Designing an antibody against ribosomal protein L23

The target is L23, a protein of the large (50S) ribosomal subunit, from Katanobacteria. The site spans a short helix, neighboring strands and several loops, mixing charged and hydrophobic side chains.

Target sequence: MIQKPIISEKSMRLATEQVYMFEVSIDSNKKTIANDIESLYGVKPSAVRVQKRIGKSKRVLRAKKTRQTKTRKFAYVVVPKGKSIPGFDKVLEVDETENNES

Starting antibody Fv: VH: EVQLVESGGGVVQPGGSLRLSCVASGFTLSSYSMNWVRQAPGKGLEWVAFVQSGLGFKYYAESVRGRFTISRDDSKNTVFLQMDSLRPEDTAIYYCAKEGRYRSGYSYSYYADHWGQGTLVTVSS VL: QSALTQPASVSGSPGQSITISCTGTTSDVGNFDHVSWYQQHPGKAPKAIIFDVSRRLSGISNRFSGSKFGNTASLTISGLQAEDEADYYCAAHDDNNRTLFGGGTKVTVL

Predicted structure:
Amino acid sequence: MIQKPIISEKSMRLATEQVYMFEVSIDSNKKTIANDIESLYGVKPSAVRVQKRIGKSKRVLRAKKTRQTKTRKFAYVVVPKGKSIPGFDKVLEVDETENNES
Amino acid sequence: EVQLVESGGGVVQPGGSLRLSCVASGFTLSSYSMNWVRQAPGKGLEWVAFVQSGLGFKYYAESVRGRFTISRDDSKNTVFLQMDSLRPEDTAIYYCAKEGRYRSGYSYSYYADHWGQGTLVTVSS
Amino acid sequence: QSALTQPASVSGSPGQSITISCTGTTSDVGNFDHVSWYQQHPGKAPKAIIFDVSRRLSGISNRFSGSKFGNTASLTISGLQAEDEADYYCAAHDDNNRTLFGGGTKVTVL
């Protein structure tokens, strides 16, 4: 299950290459993520890569150990060229110059 | 200037293997996706494989899936094509091509903006 | 994995205009504004001439123009010249980020 898009300089740079980053629920897999993307955005992904990040333990109360296991799962979703997912674009004019210089 | 130089072609028997290299210069390879495109003698262009920059997603033509592996080593400005289980129909000139991108409005379009001169692979019994 | 369909050959006299068609499907040419065209002279590597349907690369003559309608893209060469004699390929992407090339069109200048 898609939880939220991850918007950062890195993720916006990845979007210039058709790769979109999301935080997803721990029990999601490539297939469920692809289906969610298609339901949410009307786009079938061409590939999905999943990455699980184990959370670090933190003590919350001294009398009782609480394990802070904010384990997070992320998905890198590749969409077909010519399609896009909104909200990852910020700069409109930079890449045109690169195409014409050598 | 952008330059792409392919190497590693040669003559090999069916079932054999070759590894092609493409050395890039004149641009930051790690910022761009790269293609292999082949052309059999007297025939048209056929896209073979593609590797994205960044996370390195890979895509293959159905005719080579499971037999060819594209890879990149950005620290050496080099893209590779490992070709296994070669068949006579794989005989072709293999080109390395840089993927340019163009932002138009809210999306990008992509095209092979620079090509190498190719390396010949001949698979014959 | 659809192939893009081009005529095998097109010919014209110097000064005339010719058009090369490139027909795909709704899942490639029809659905995306990213059709590109490549020129290849004998013994040479291909060279990009048009991208994003109709945009010319730097240094490409305005005699070359591109368009798209439905599932068909077109390359038009006006004012045909001897140096335009070459093979021309269209390309598009499909829903799986694979590149599709047309079969190529040999242009002959009479």
């Amino acid at each position: 299950m898609i939880q939220k898009p991850i918007i950062s300089e890195k993720s916006m740079r990845l979007a210039t290459e058709q790769v979109y980053m999301f935080e997803v629920s721990i029990d999601s897999n490539k297939k469920t993520i692809a289906n969610d993307i298609e339901s949410l955005y009307g786009v079938k992904p061409s590939a999905v890569r999943v990455q699980k990040r184990i959370g670090k333990s933190k003590r919350v109360l001294r009398a009782k150990k609480t394990r802070q296991t904010k384990t997070r799962k992320f998905a890198y979703v590749v969409v077909p060229k010519g399609k896009s997912i909104p909200g990852f674009d910020k700069v409109l004019e930079v890449d045109e110059t690169e195409n014409n210089e050598s | 200037e952008v330059q792409l130089v392919e190497s590693g072609g040669g003559v090999v028997q069916p079932g054999g293997s070759l590894r092609l290299s493409c050395v890039a210069s004149g641009f930051t390879l790690s910022s761009y996706s790269m293609n292999w495109v082949r052309q059999a003698p007297g025939k048209g262009l056929e896209w073979v494989a593609f590797v994205q920059s960044g996370l390195g997603f890979k895509y293959y033509a159905e005719s080579v899936r499971g037999r060819f592996t594209i890879s990149r080593d950005d620290s050496k400005n080099t893209v590779f094509l490992q070709m296994d289980s070669l068949r006579p129909e794989d005989t072709a000139i293999y080109y390395c091509a840089k993927e340019g991108r163009y932002r138009s409005g809210y999306s990008y379009s992509y095209y092979a903006d620079h090509w190498g001169q190719g390396t010949l692979v001949t698979v014959s019994s | 994995q659809s192939a893009l369909t081009q005529p095998a050959s097109v010919s014209g006299s110097p000064g005339q205009s010719i058009t090369i068609s490139c027909t795909g499907t709704t899942s490639d040419v029809g659905n995306f504004d990213h059709v590109s065209w490549y020129q290849q002279h004998p013994g040479k590597a291909p060279k990009a001439i048009i991208f994003d349907v109709s945009r010319r690369l730097s240094g490409i003559s305005n005699r070359f123009s591109g368009s798209k309608f439905g599932n068909t893209a077109s390359l038009t060469i006006s004012g045909l010249q001897a140096e335009d004699e070459a093979d021309y390929y269209c390309a598009a992407h499909d829903d799986n980020n694979r590149t599709l090339f047309g079969g190529g069109t040999k242009v002959t200048v009479l």

Numbering is sequential along each chain. Binder residues are marked VH or VL, and all others belong to the target. Every structure and binding effect here is computed, and none has been checked by experiment. The starting design is the current lead until a variant improves on it.

The first trial, VH S107G, is predicted to preserve binding. Neither serine nor glycine makes a lasting target contact at this CDR-H3 position. New contacts appear elsewhere, including a salt bridge from VH K98 to D95, but bring no net benefit, and the lead is unchanged.

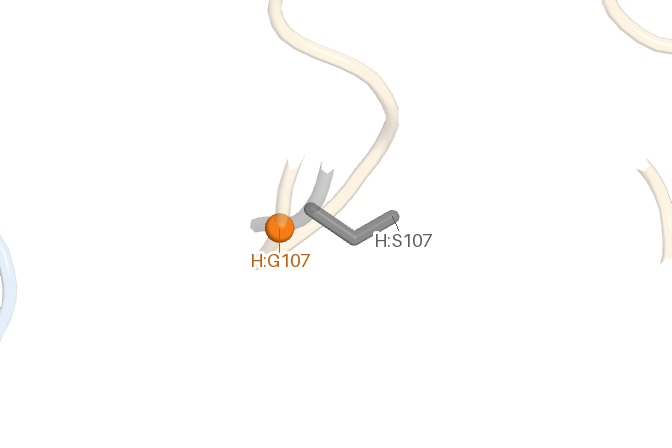
VH S107G has no target residue near enough to draw; close-ups show old side chains in gray, new ones in orange and target residues in blue. The close-ups each come from a single predicted structure, whose polar contacts are dashed; a bond that most other predictions lack is treated as absent in the text.

With VH Y110T, the modeled complex binds far less tightly than the current lead. This CDR-H3 tyrosine hydrogen bonds to Q18 and the T16 backbone while lying against Q18 and K81. Threonine is probably too short to do the same, though the variant cannot be placed reliably.

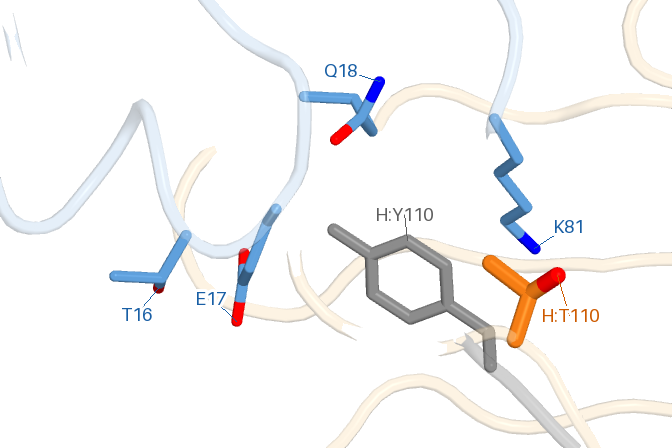
VH Y110T, overlaid on the lead's pose, with T16, E17, Q18 and K81.

After VH F57Q/VL H93W, the binder is predicted to hold the target far more loosely. VH F57 in CDR-H2 covers V19, A47, R49 and V78, and VL H93 in CDR-L3 rests against K81. Polar glutamine may suit that largely hydrophobic patch poorly, or tryptophan may crowd K81. Without a dependable model, neither can be singled out.

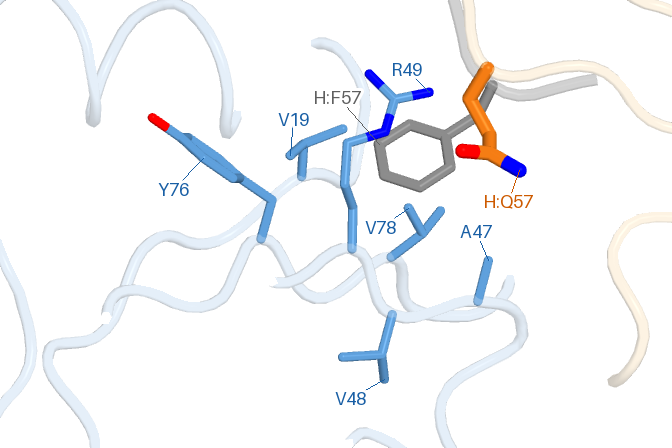
VH F57Q, overlaid on the lead's pose, with V19, A47, R49 and V78.

The predicted consequence of VH Y32S/VL F32Y is little change in binding. VH Y32 in CDR-H1 only grazes E17 and E98, and serine loses that touch. In CDR-L1, VL Y32 keeps the phenylalanine's contacts with P80, K81 and K83, though not G82, so either ring seems to serve. The pair is not kept.

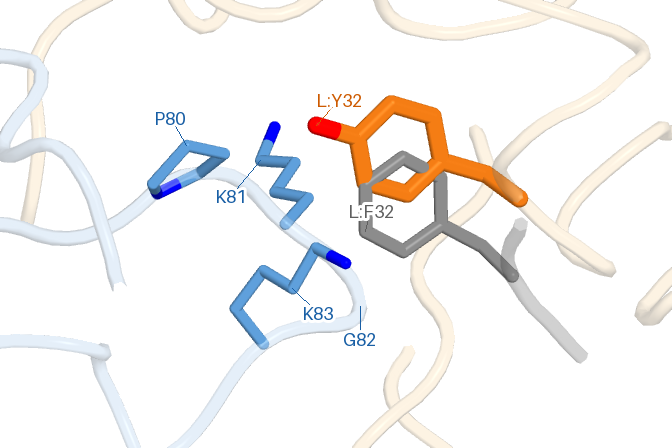
VL F32Y beside P80, K81, G82 and K83.

The VH S53G variant is expected to bind about as tightly as the current lead. This CDR-H2 position loses its hydrogen bond to E17, but VH S33 forms new ones to that glutamate, which may compensate. Serine stays.

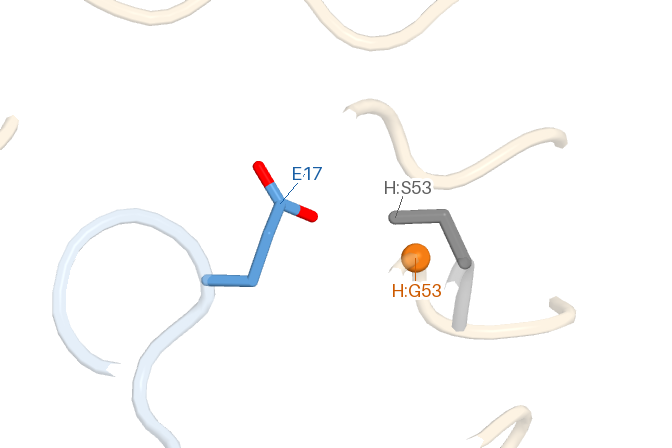
VH S53G beside E17.

After VH Q52I, the binder is predicted to grip the target more tightly, and this variant becomes the current lead. The CDR-H2 glutamine's hydrogen bond to the E17 backbone gives way to isoleucine contact with V78, suggesting that hydrophobic packing is worth more here. Meanwhile, VH Y59 settles against S46, and VL N97 replaces VH Y110 as a hydrogen-bond partner of Q18.

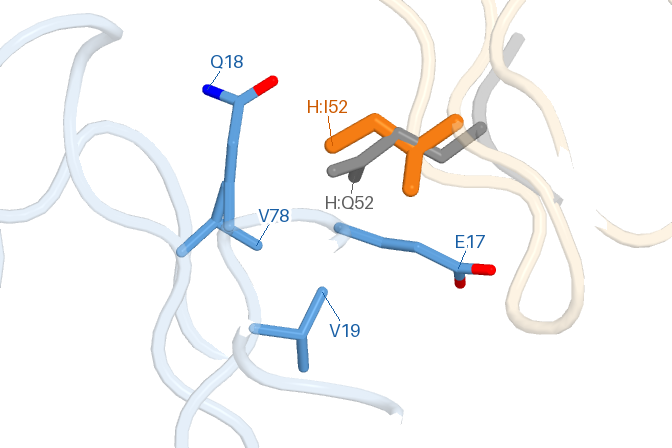
VH Q52I with E17, Q18, V19 and V78.

VH Y110R/VL N96Y greatly weakens predicted binding. VL N96 in CDR-L3 only brushes S46, whereas VH Y110 still bonds to the T16 backbone and lies against Q18 and K81. Like threonine, arginine lacks the ring, and it may also repel K81. The variant's placement is uncertain, however, and the VL replacement could contribute.

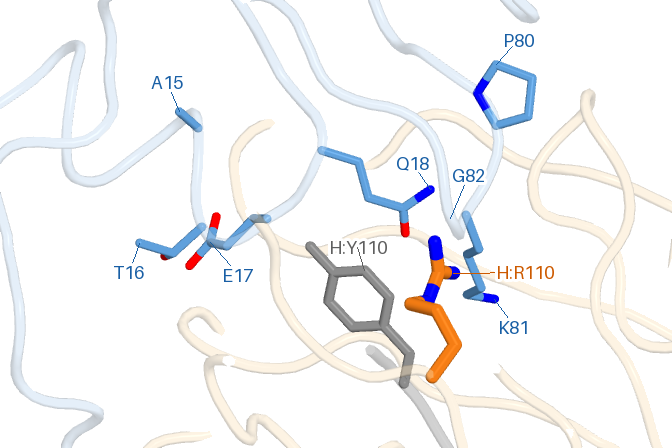
VH Y110R, overlaid on the lead's pose, with T16, Q18 and K81.

With VH S31D/S107G, the modeled complex binds more tightly, and both replacements enter the current lead. VH D31 in CDR-H1 adds a faint contact with R13 to the serine's touch on E17, while VH 107 skims S84 before and after. Attraction between aspartate and R13 is plausible, especially as VH S107G was neutral earlier, but that test used a different lead and the aspartate is never tried alone.

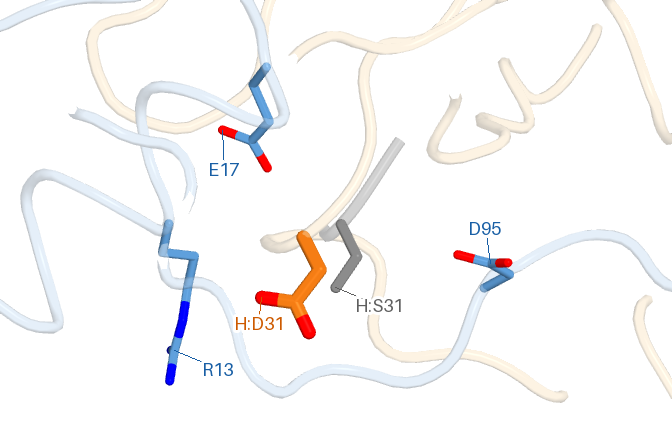
VH S31D with R13, E17 and D95.

After VH I52L/S53R, the predicted hold on the target is far looser. In the lead, VH I52 fits against V19 and V78, and VH S53 lightly touches E17. Leucine's different branching or arginine's bulk could upset this fit despite the favorable charge, but no trustworthy structure emerges to tell.

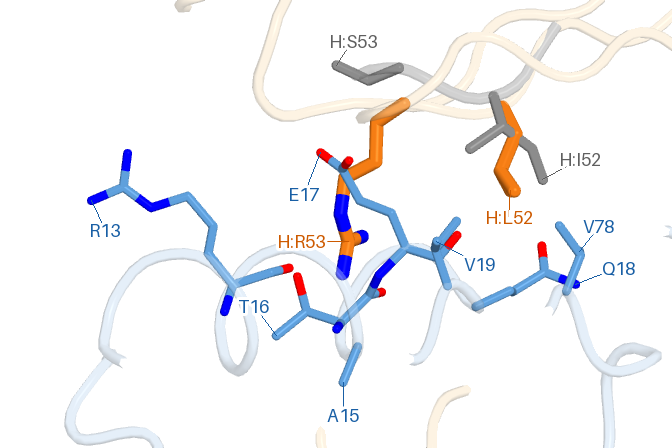
VH I52L/S53R, overlaid on the lead's pose, with R13, E17, V19 and V78.

The predicted consequence of VL S58K/N97S is much weaker binding. VL K58 in CDR-L2 lies against E98, which serine only grazed. In CDR-L3, VL S97 keeps the asparagine's hydrogen bonds to Q18 and the K81 backbone, but loses the bond to S46 and the contact with P80. VL F32 also leaves K81. The shorter side chain at VL 97 may be responsible, though it is not tested separately.

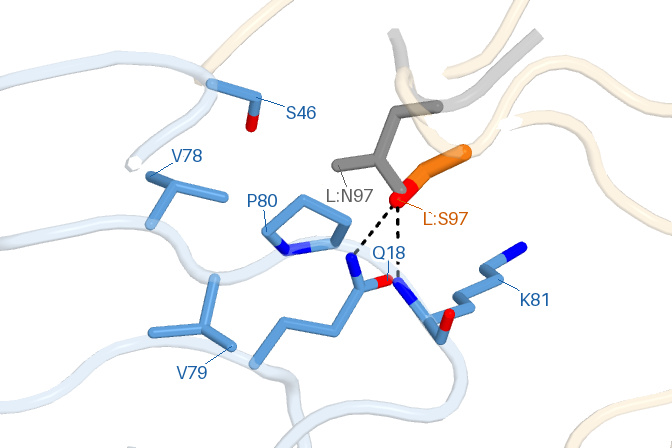
VL N97S with Q18, S46, P80 and K81.

The VL D95S variant is expected to bind less tightly than the current lead. Both residues sit at the fringe of the interface near P80, with serine also brushing S46. VL N97 gains a bond to the V79 backbone, but VH R103 loses its bond to the D89 backbone and VL F32 leaves G82. The aspartate may therefore act indirectly, by positioning CDR-L3.

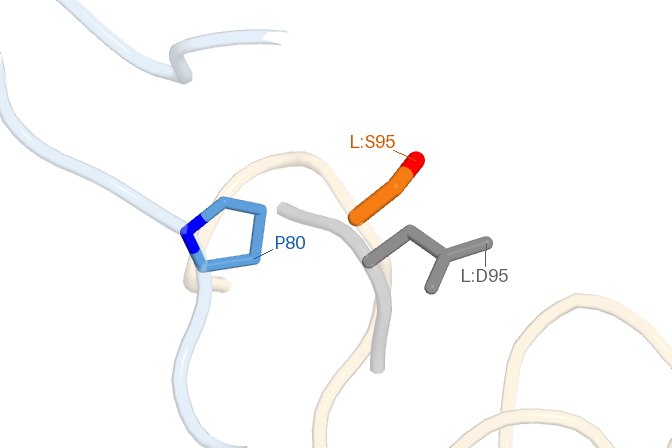
VL D95S beside P80.

After VH S53A, the binder is predicted to hold on far more loosely. Alanine presses against E17, which serine only skimmed, and VH R103 again loses its bond to the D89 backbone. A methyl group may suit the glutamate poorly, but glycine was tolerated in an earlier lead, and the contacts do not explain so large a loss.

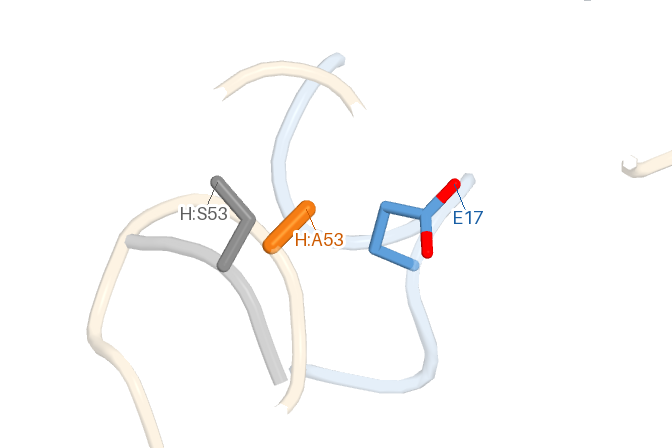
VH S53A beside E17.

VH G54V/A112L strengthens predicted binding, and the pair joins the current lead. In CDR-H2, VH V54 reaches L14 and V19, where glycine had no lasting contact. VH I52 now meets E17, and VH S53 hydrogen bonds to it. Added hydrophobic coverage is a likely explanation, although VH 112 in CDR-H3, which stays clear of the target as either residue, could help by shaping its loop.

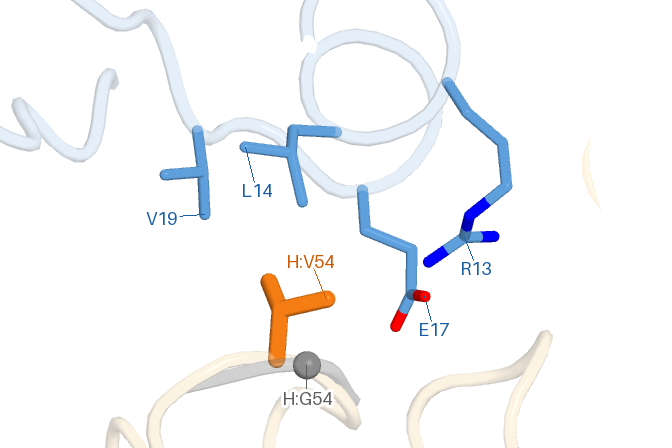
VH G54V with R13, L14, E17 and V19.

With VH Y102D, the modeled complex binds about as tightly as the current lead. The CDR-H3 tyrosine lies against E96 and T97, and aspartate gives up both contacts. VH Y59 also leaves V78, while VH R101 moves away from the like-charged R13. These shifts may cancel, or the acidic tail may matter little. Tyrosine stays.

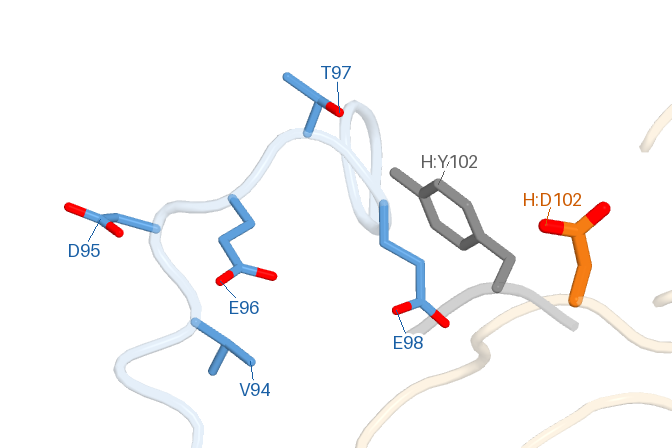
VH Y102D with D95, E96, T97 and E98.

After VL R56H, the predicted grip is about the same. Neither residue at this CDR-L2 position engages the target consistently, and arginine is retained.

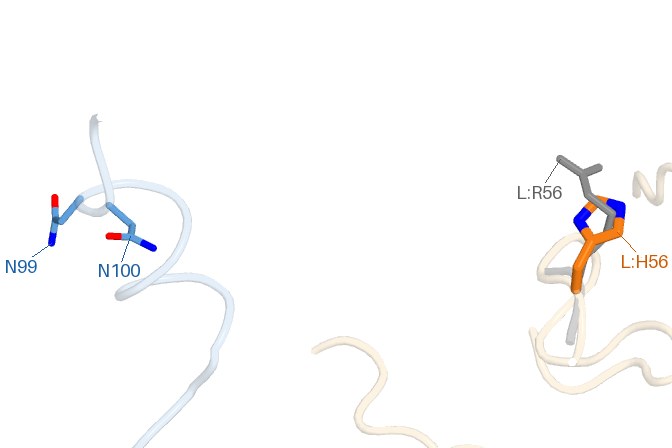
VL R56H near N99 and N100.

The best design overall carries VH S31D/Q52I/G54V/S107G/A112L with VL unchanged. It is predicted to bind far better than the start, with moderate confidence in the modeled interface.

Final design: VH: EVQLVESGGGVVQPGGSLRLSCVASGFTLSDYSMNWVRQAPGKGLEWVAFVISVLGFKYYAESVRGRFTISRDDSKNTVFLQMDSLRPEDTAIYYCAKEGRYRSGYGYSYYLDHWGQGTLVTVSS VL: QSALTQPASVSGSPGQSITISCTGTTSDVGNFDHVSWYQQHPGKAPKAIIFDVSRRLSGISNRFSGSKFGNTASLTISGLQAEDEADYYCAAHDDNNRTLFGGGTKVTVL

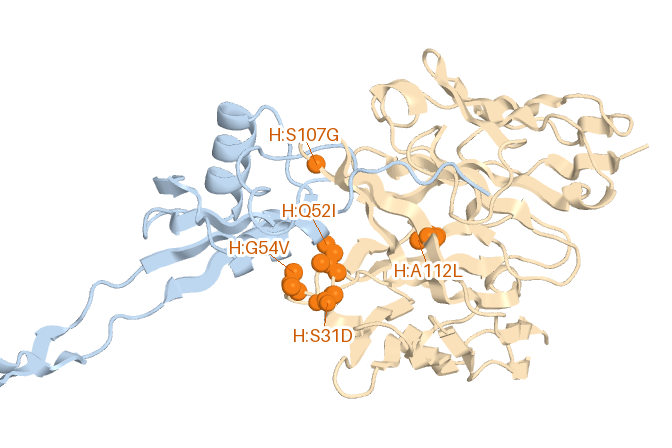
The final complex, with the target in pale blue, the binder in pale orange and side chains that differ from the start as orange spheres.

The predictions favor hydrophobic coverage of L14, V19, A47 and V78 by CDR-H2, with isoleucine at VH 52, valine at VH 54 and phenylalanine at VH 57. They also favor tyrosine at VH 110 against T16, Q18 and K81, an aromatic ring at VL 32 along K81 to K83, and asparagine at VL 97 bonding to Q18 and the K81 backbone. Support for VH 54, VH 57 and VL 97 comes only from paired replacements.

Around this core, the final model places VH S33 and VH S53 against E17 and forms salt bridges from VH D31 to R13, VH E99 to K81 and VH R103 to D89. The predictions argue against removing the VH 110 ring, putting alanine or perhaps anything bulky at VH 53, and replacing VL D95 with serine. Contacts with the target's acidic tail appear to offer little.